Designing a nanobody against a DUF4391 domain-containing protein

This site on a DUF4391 domain-containing protein poses a mixed chemical problem. Aromatic and aliphatic side chains lie beside charges, amides and exposed loop backbone, so a binder must cover greasy surface without leaving buried polar groups unpaired. Every structure and binding outcome here comes from computation rather than measurement.

Target sequence: MTYFELPKSTIVNRFIPKNAFDDFTNSSQKKKFTDTIDKITWLNKLSKDTINLDGNDVKEIQIFEIKLKTKEKIQPLLNIIDKAIPYHIIFIVTFGEETYLSASKKHNHINNENTAVIDWNFISEWQHNTKKKISLNLKESIDFIFTDFCSQISGFQSKNIKEIIQKDSSKTKFKKQIEELEVKIKKEKQFNLKVEMNQKLKELKKEYKELK

Starting nanobody: QVQLVESGGGSVQAGGSLRLSCAASGNTSSIKIMGWFRQAPGKEREGVAALVIAFGFTYYADSVKGRFTVSLDNAKNTVYLQMNSLKPEDTALYYCAAREKLTFFDRGMFKNYDYWGQGTQVTVSA

Predicted starting complex, target first:
Amino acid sequence: MTYFELPKSTIVNRFIPKNAFDDFTNSSQKKKFTDTIDKITWLNKLSKDTINLDGNDVKEIQIFEIKLKTKEKIQPLLNIIDKAIPYHIIFIVTFGEETYLSASKKHNHINNENTAVIDWNFISEWQHNTKKKISLNLKESIDFIFTDFCSQISGFQSKNIKEIIQKDSSKTKFKKQIEELEVKIKKEKQFNLKVEMNQKLKELKKEYKELK
Amino acid sequence: QVQLVESGGGSVQAGGSLRLSCAASGNTSSIKIMGWFRQAPGKEREGVAALVIAFGFTYYADSVKGRFTVSLDNAKNTVYLQMNSLKPEDTALYYCAAREKLTFFDRGMFKNYDYWGQGTQVTVSA
């Protein structure tokens, strides 16, 4: 049973030891890998050789499954893996019967031959496995597959990955501002200041809803 | 310390095949990447093929893609280079090398190797 229905030609199904990334971690990060992650599996390779599609900016996509010991989003750990590997990666992160998806747009570091630079993280919410709504559309190019996936995660339809990043970044910024203001309102003891903050909160929530 | 011993070199006519072996011994658990290099007379040593042990990722120089295959037998700590459709320009001393520091990037794949074998001669006659 796999999250995506993909051709047999793409199957890898290789176990990846957690210590395979030790060269890219400090002691605290290595401990988090061990404590949080149960199993890493390289499921699929999407490349010219496996699906006969060309890639220009996104030359290959690797599908990794990350099974967790505890339910949490592990973006700092996923970023370590993403920076270490030049190919674009789609992570399927699972805990029990729930899954979230993550992928990062990235580019090779200009001066450091052994690392990539993350441009933006596309992160889904946790969902029960029976409610799968995201698929990989294997057509046009590998660039299209990745961009279309990012469109589905973010909810912004575009063939331009930079436009999707800009819109998703704006949405994330408003969401953070709303959350921070909600905390301030809970801590504020003066009634008149609470009223002002609630008015600003209402305005921010309106702007957030208008992002489409 | 890691010791690398190549074998399988020899003479062959153009279009032929050879299989090189590299047996690793010593502290092999520290090794992340196994590579093959070659040096023709009067030329600089160049990377030919490499394998990232934990992942099985393979890398090839453009001049050998489709003709050479690198593989690993973990149980024997032995890496192989299968060389098919050999050409006279493949004539060189072939070295096995091992690297403790991990990389997945082509640009760095054939740099900073820590351990080297003594080499095995491959001669391809017209």

Numbering is sequential along each chain, not by an antibody scheme. All swaps are in the nanobody, whose binding loops are CDR1, CDR2 and CDR3.

Is valine in place of Gly56, with leucine in place of Phe105, an upgrade?

Result: No, a large predicted downgrade, with no reliable placement on the target. In the starting design, CDR2's Gly56 grazes target Arg14, while CDR3's Phe105 lies against target Ala84 to Pro86, Asn108 and Glu113 to Ala116. Either swap could be responsible.

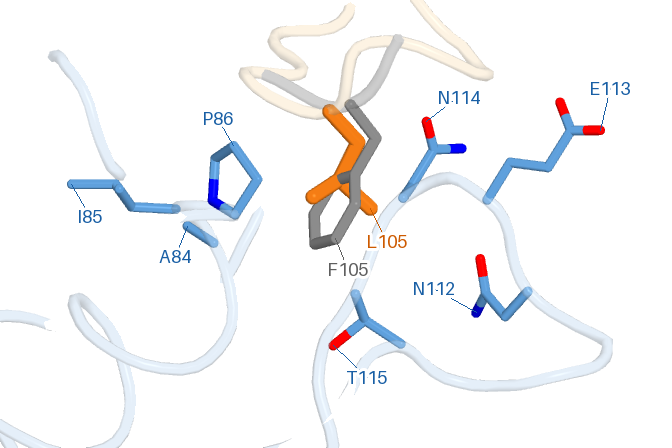
Leucine in place of Phe105 near target Ile85, Pro86 and Asn114, with the old side chain gray, the new one orange and target residues blue. Each close-up shows one of several predicted models, with close polar atoms joined by dashes; the discussion ignores those that don't recur across predictions.

What is expected of lysine in place of Arg99 plus isoleucine in place of Phe104?

Result: Binding is likely much impaired, and no convincing complex forms. Arg99 only brushes target Asn114, whereas Phe104 rests on target Phe24, Ala84 and Ile85. Isoleucine may cover that hydrophobic patch poorly, though its effect is not isolated.

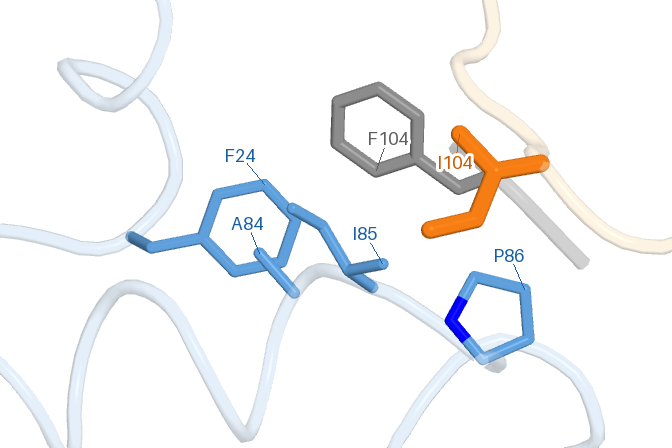
Isoleucine in place of Phe104, near target Phe24, Ala84 and Ile85.

Should we worry that arginine in place of Phe105 might harm binding?

Result: Yes, binding is predicted to worsen. Arginine hydrogen-bonds to target Asn108 and the backbone of Lys83 and Glu113, but gives up packing on Ala84, Ile85 and Ala116. Binder Arg107 gains a salt bridge to target Glu113 as binder Lys111 loses one, and Arg107 releases the backbone of target His109. In this setting, the new bonds apparently fail to repay the losses.

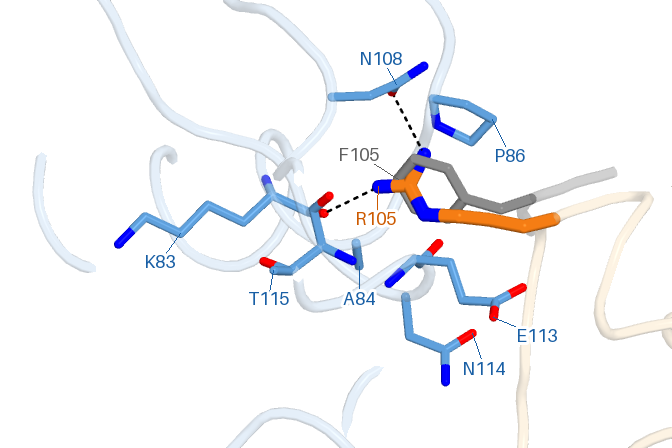
Arginine in place of Phe105, near target Lys83, Asn108 and Glu113.

Does proline in place of Arg99 make a stronger or a weaker binder?

Result: A far weaker one in the prediction, with no dependable binding position. Arg99's slight contact with target Asn114 does not explain this. Proline restricts the backbone and lacks an amide hydrogen, so it may distort the base of CDR3.

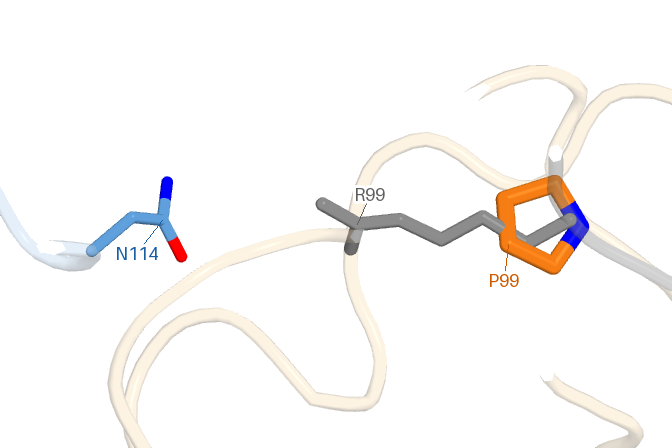
Proline in place of Arg99, overlaid on the earlier pose near target Asn114.

Before ordering arginine in place of both Lys101 and Phe105, with glutamate in place of both Arg107 and Gly108, should we expect harm?

Result: Yes, predicted binding suffers badly, and no clear complex emerges. Lys101 only skims target Asp23, but Arg107 bonds to the backbone of target His109 and Ile110. Both glutamates replace residues near target Glu113, making repulsion one possible cause.

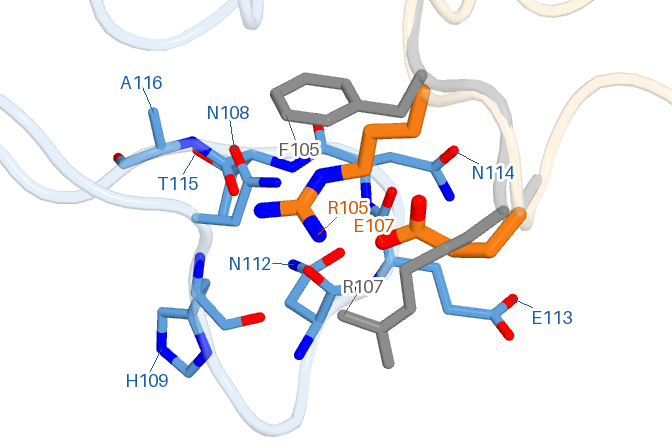
Arginine in place of Phe105 and glutamate in place of Arg107, overlaid on the earlier pose near target His109 and Glu113.

Is tryptophan in place of Phe57 an upgrade?

Result: Yes, a predicted upgrade, and it replaces the starting design as the running best. Phenylalanine at this CDR2 position meets only target Trp42. Tryptophan keeps that contact and also reaches target Gln62, Ile85 and Tyr87, suggesting that its larger ring covers surface previously left open.

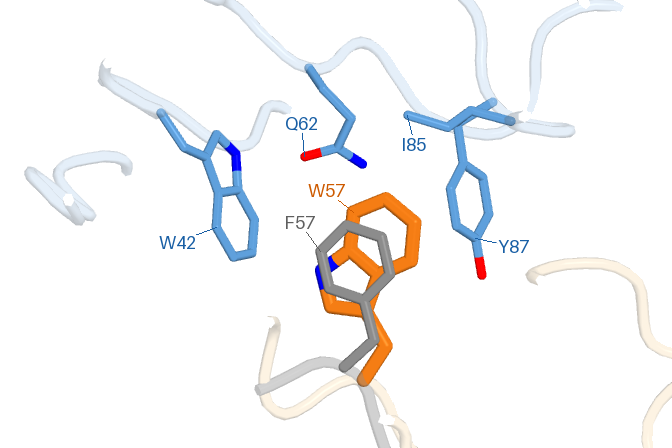
Tryptophan in place of Phe57, near target Trp42, Gln62, Ile85 and Tyr87.

How should glutamine in place of Thr103 plus arginine in place of Phe105 compare with the running best?

Result: Binding is predicted to be impaired. Glutamine preserves the hydrogen bond to target Asn114. Arginine trades part of the ring's packing for bonds to the backbone of target Lys83, Ala84 and Asn114. Binder Arg107 loses its bonds to target His109 and Asn112, and binder Lys111 stops packing against target Glu113, which may add to the cost.

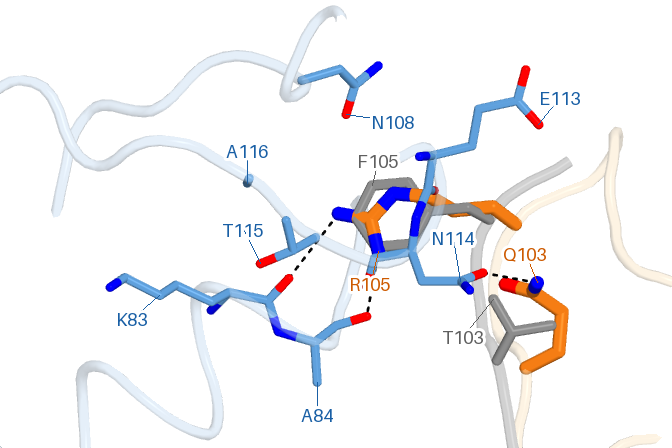
Glutamine in place of Thr103 and arginine in place of Phe105, near target Lys83, Ala84 and Asn114.

Is glutamine in place of Thr103, alone, cause for worry?

Result: No, it seems to leave predicted binding alone, and it is not kept. Both side chains hydrogen-bond to target Asn114, and glutamine's extra packing there brings no evident benefit. This points to arginine as the previous variant's liability.

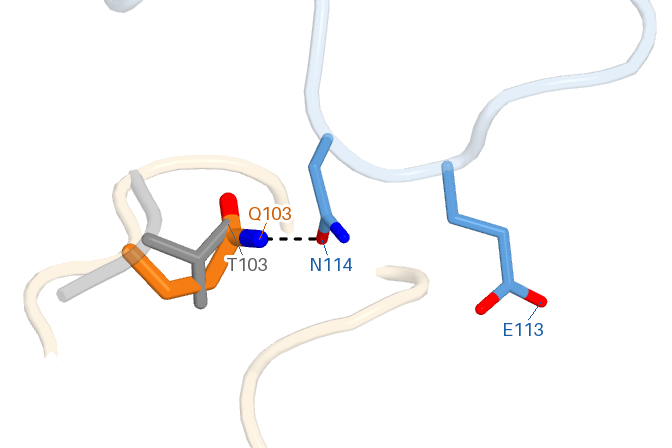
Glutamine in place of Thr103, near target Glu113 and Asn114.

Which describes tyrosine in place of Phe55 with alanine in place of Gly108: stronger or weaker?

Result: Much weaker, as modelled, with no settled orientation. Phe55 lies against target Ile16, Ala20 and Phe21, where a hydroxyl might lack a partner. Binder Gly108 lightly touches target Glu113 and Asn114, and a methyl group there might disturb the loop. The two effects cannot be separated.

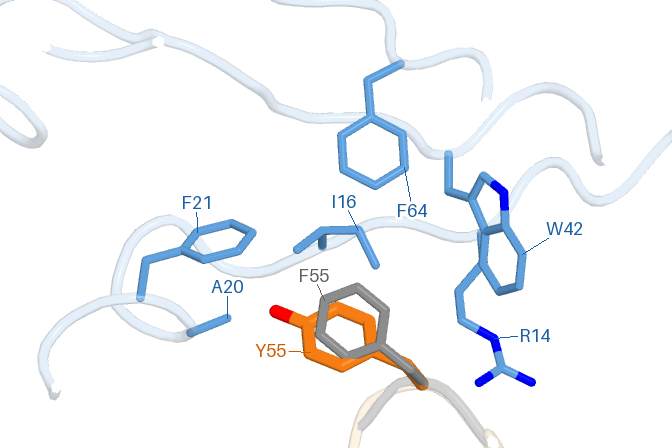
Tyrosine in place of Phe55, overlaid on the earlier pose near target Ile16, Ala20 and Phe21.

Would it hurt to order proline in place of Phe55, valine in place of Thr103, isoleucine in place of Phe105 and phenylalanine in place of Arg107?

Result: Yes, computed binding suffers greatly, leaving no trustworthy complex. Two well-packed rings disappear, along with the side chains that hydrogen-bond to target Asn114, His109 and Asn112. Nonpolar replacements cannot supply those bonds.

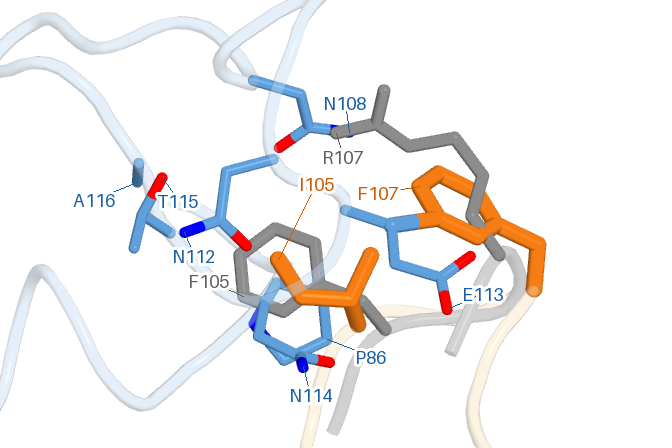
Isoleucine in place of Phe105 and phenylalanine in place of Arg107, near target Pro86, Asn112 and Glu113.

Is it an upgrade to put threonine in place of Ile53, leucine in place of both Phe55 and Gly108, and arginine in place of Phe105?

Result: No, a steep predicted downgrade, without a credible docking position. Ile53 has little contact with target Arg14, but both phenylalanines pack broadly. Their loss may contribute, as may crowding by leucine near target Glu113 and Asn114.

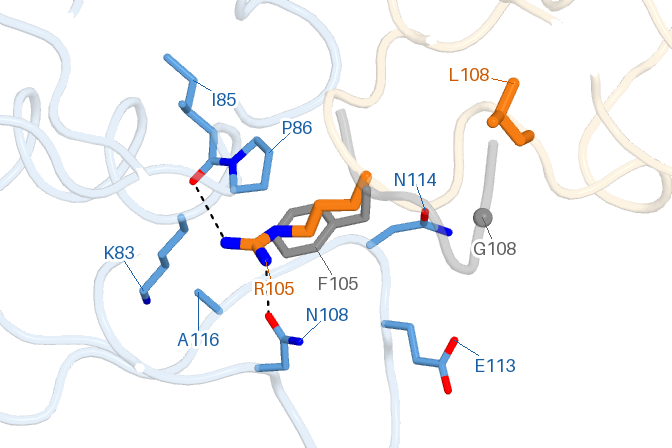
Arginine in place of Phe105 and leucine in place of Gly108, near target Pro86, Glu113 and Asn114.

What is the outlook for tyrosine in place of both Trp57 and Phe104, alanine in place of Phe105 and glutamine in place of Arg107?

Result: Severely impaired binding is expected, and the new contacts are uncertain. Three rings that meet target Ile85 change together, two shrinking and one gaining a hydroxyl, which plausibly weakens the hydrophobic cover. The positive charge at binder position 107, beside target Glu113, also goes.

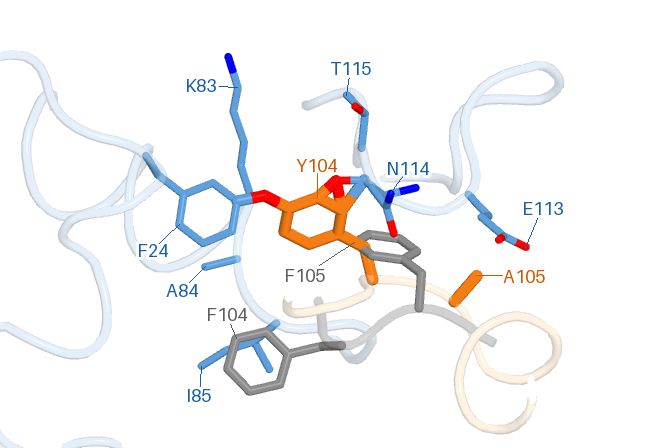
Tyrosine in place of Phe104 and alanine in place of Phe105, near target Phe24, Ala84 and Ile85.

Should we fear for binding with asparagine in place of Leu102 and serine in place of Gly108?

Result: No, they are predicted to enhance it, and both join Trp57 in the running best. Asparagine gives up leucine's packing on target Asp23 and Phe24, keeps the main-chain bond to Asp23 and adds a bond to the backbone of target Ala20. Serine rests against target Glu113 and hydrogen-bonds to Asn114. Elsewhere, binder Ile53, Phe55 and Lys101 gain contacts with target Arg14, Trp42 and Asp23, respectively. Small polar groups seem to suit these spots, though neither swap can take sole credit.

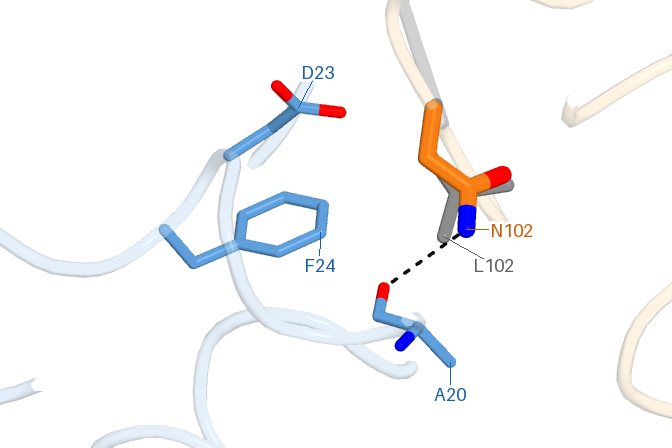
Asparagine in place of Leu102, near target Ala20, Asp23 and Phe24.

Is the binder stronger or weaker with arginine in place of Gly56, aspartate in place of Glu100, phenylalanine in place of Arg107 and glycine in place of Ser108?

Result: Far weaker by prediction, and it shifts on the target. Arg56 presses a positive charge against target Arg14, which loses its bonds to the backbone of binder Ile53 and Ala54. Binder positions 107 and 108 let go of the target, while position 100 still just grazes target Asp23. Repulsion and lost hydrogen bonds may both contribute.

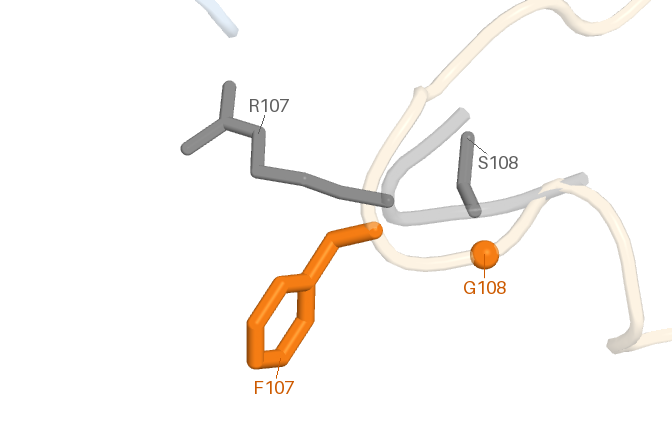
Phenylalanine in place of Arg107 and glycine in place of Ser108, with the old binder overlaid on the new pose.

Before threonine in place of Phe55 goes on an order sheet, does it hurt binding?

Result: No, it is predicted to be essentially neutral, and Phe55 stays. The ring's packing against target Ile16, Phe21, Trp42 and Phe64 gives way to a main-chain hydrogen bond with target Arg14. That bond may compensate, or the ring may matter less than its contacts suggest.

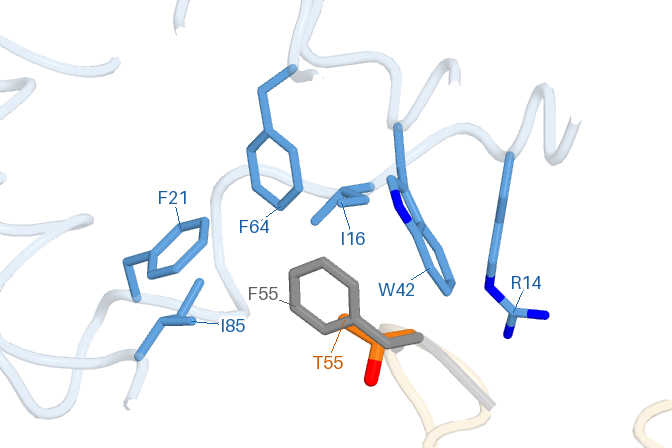
Threonine in place of Phe55, near target Arg14, Ile16, Phe21 and Trp42.

Do phenylalanine in place of Trp57, arginine in place of Lys101, leucine in place of Phe104 and glycine in place of Phe105 amount to an upgrade?

Result: No, a major computed downgrade, with no well-defined complex. The charge beside target Asp23 is preserved, but three side chains around target Ile85 shrink or vanish. Lost packing is a reasonable, unproven explanation.

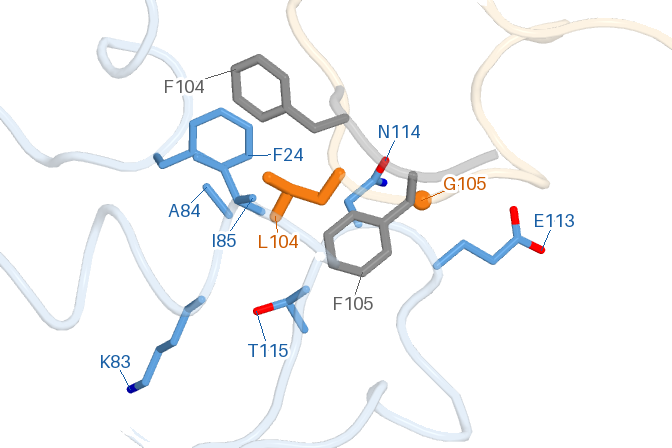
Leucine in place of Phe104 and glycine in place of Phe105, overlaid on the earlier pose near target Phe24, Ile85 and Asn114.

What should we expect from serine in place of Ala54, glutamine in place of Thr103, arginine in place of Phe105 and glutamate in place of Asp106?

Result: Predicted binding improves, and all four enter the running best. Ser54 keeps the main-chain bond to target Arg14 and adds packing on Pro17. Gln103 holds target Asn114, Arg105 bonds to the backbone of target Lys83, Ala84 and Asn114, and position 106 still makes no lasting contact. Binder Lys32 and Phe55 gain packing on target Asn19 and Ile85, respectively, while Trp57 leaves target Gln62. Arg107 exchanges its bonds to the target backbone for a salt bridge with Glu113.

Gln103 and Arg105 made similar bonds when they fared worse, so those bonds do not explain the reversal. The accompanying swaps, or the inherited Asn102 and Ser108, may make the difference.

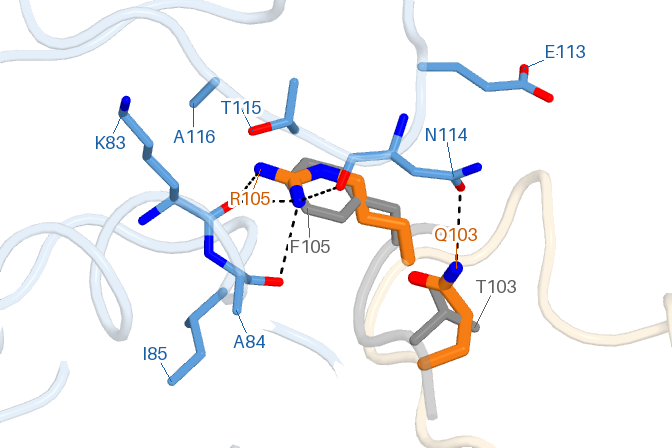
Glutamine in place of Thr103 and arginine in place of Phe105, near target Lys83, Ala84 and Asn114.

Should aspartate in place of Phe55 with isoleucine in place of Trp57 worry us?

Result: Yes, binding is predicted to worsen sharply, with no reliable fit, and neither swap is kept. Both rings cover target Trp42 and Ile85. Burying a charge there is probably costly, and isoleucine offers less surface than tryptophan.

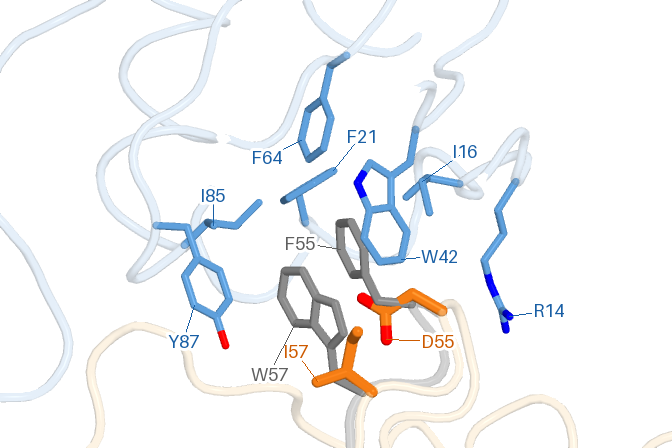
Aspartate in place of Phe55 and isoleucine in place of Trp57, overlaid on the earlier pose near target Phe21, Trp42 and Ile85.

The overall best design carries Ser54, Trp57, Asn102, Gln103, Arg105, Glu106 and Ser108. It is predicted to bind far better than the start, with a confidently modelled interface.

Final sequence: QVQLVESGGGSVQAGGSLRLSCAASGNTSSIKIMGWFRQAPGKEREGVAALVISFGWTYYADSVKGRFTVSLDNAKNTVYLQMNSLKPEDTALYYCAAREKNQFRERSMFKNYDYWGQGTQVTVSA

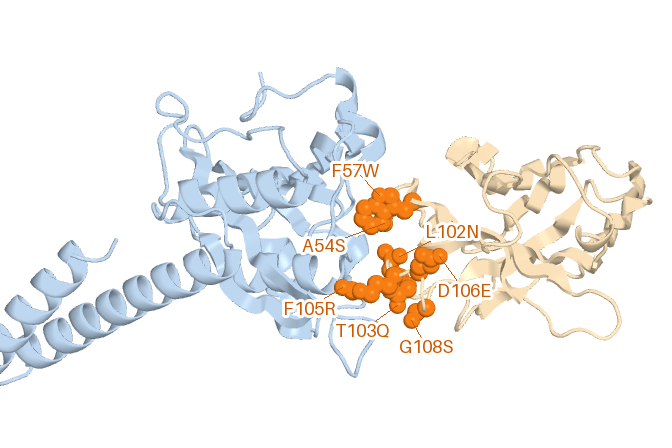
The whole final complex, with the target pale blue, the binder pale orange and side chains that differ from the start as orange spheres.

The predictions favor a binder that covers target Phe21, Phe24, Trp42 and Ile85 with aromatic rings. Tryptophan at binder position 57 is the one gain traced to a single swap. Phe104 looks worth keeping, although it is only ever replaced alongside other residues. Position 55 accepts phenylalanine or threonine.

Around that core, they favor polar partners: binder backbone at 53 and 54 for target Arg14, asparagine at 102 for target Ala20, threonine or glutamine at 103 and serine at 108 for target Asn114, and positive side chains at 107 and 111 for target Glu113. Position 105 depends on context, with phenylalanine preferred in the earlier designs and arginine succeeding only in combination. The predictions argue against proline at 99 and, less certainly, against stripping several rings at once, putting charge into the hydrophobic patch, or placing like charges beside target Arg14 or Glu113.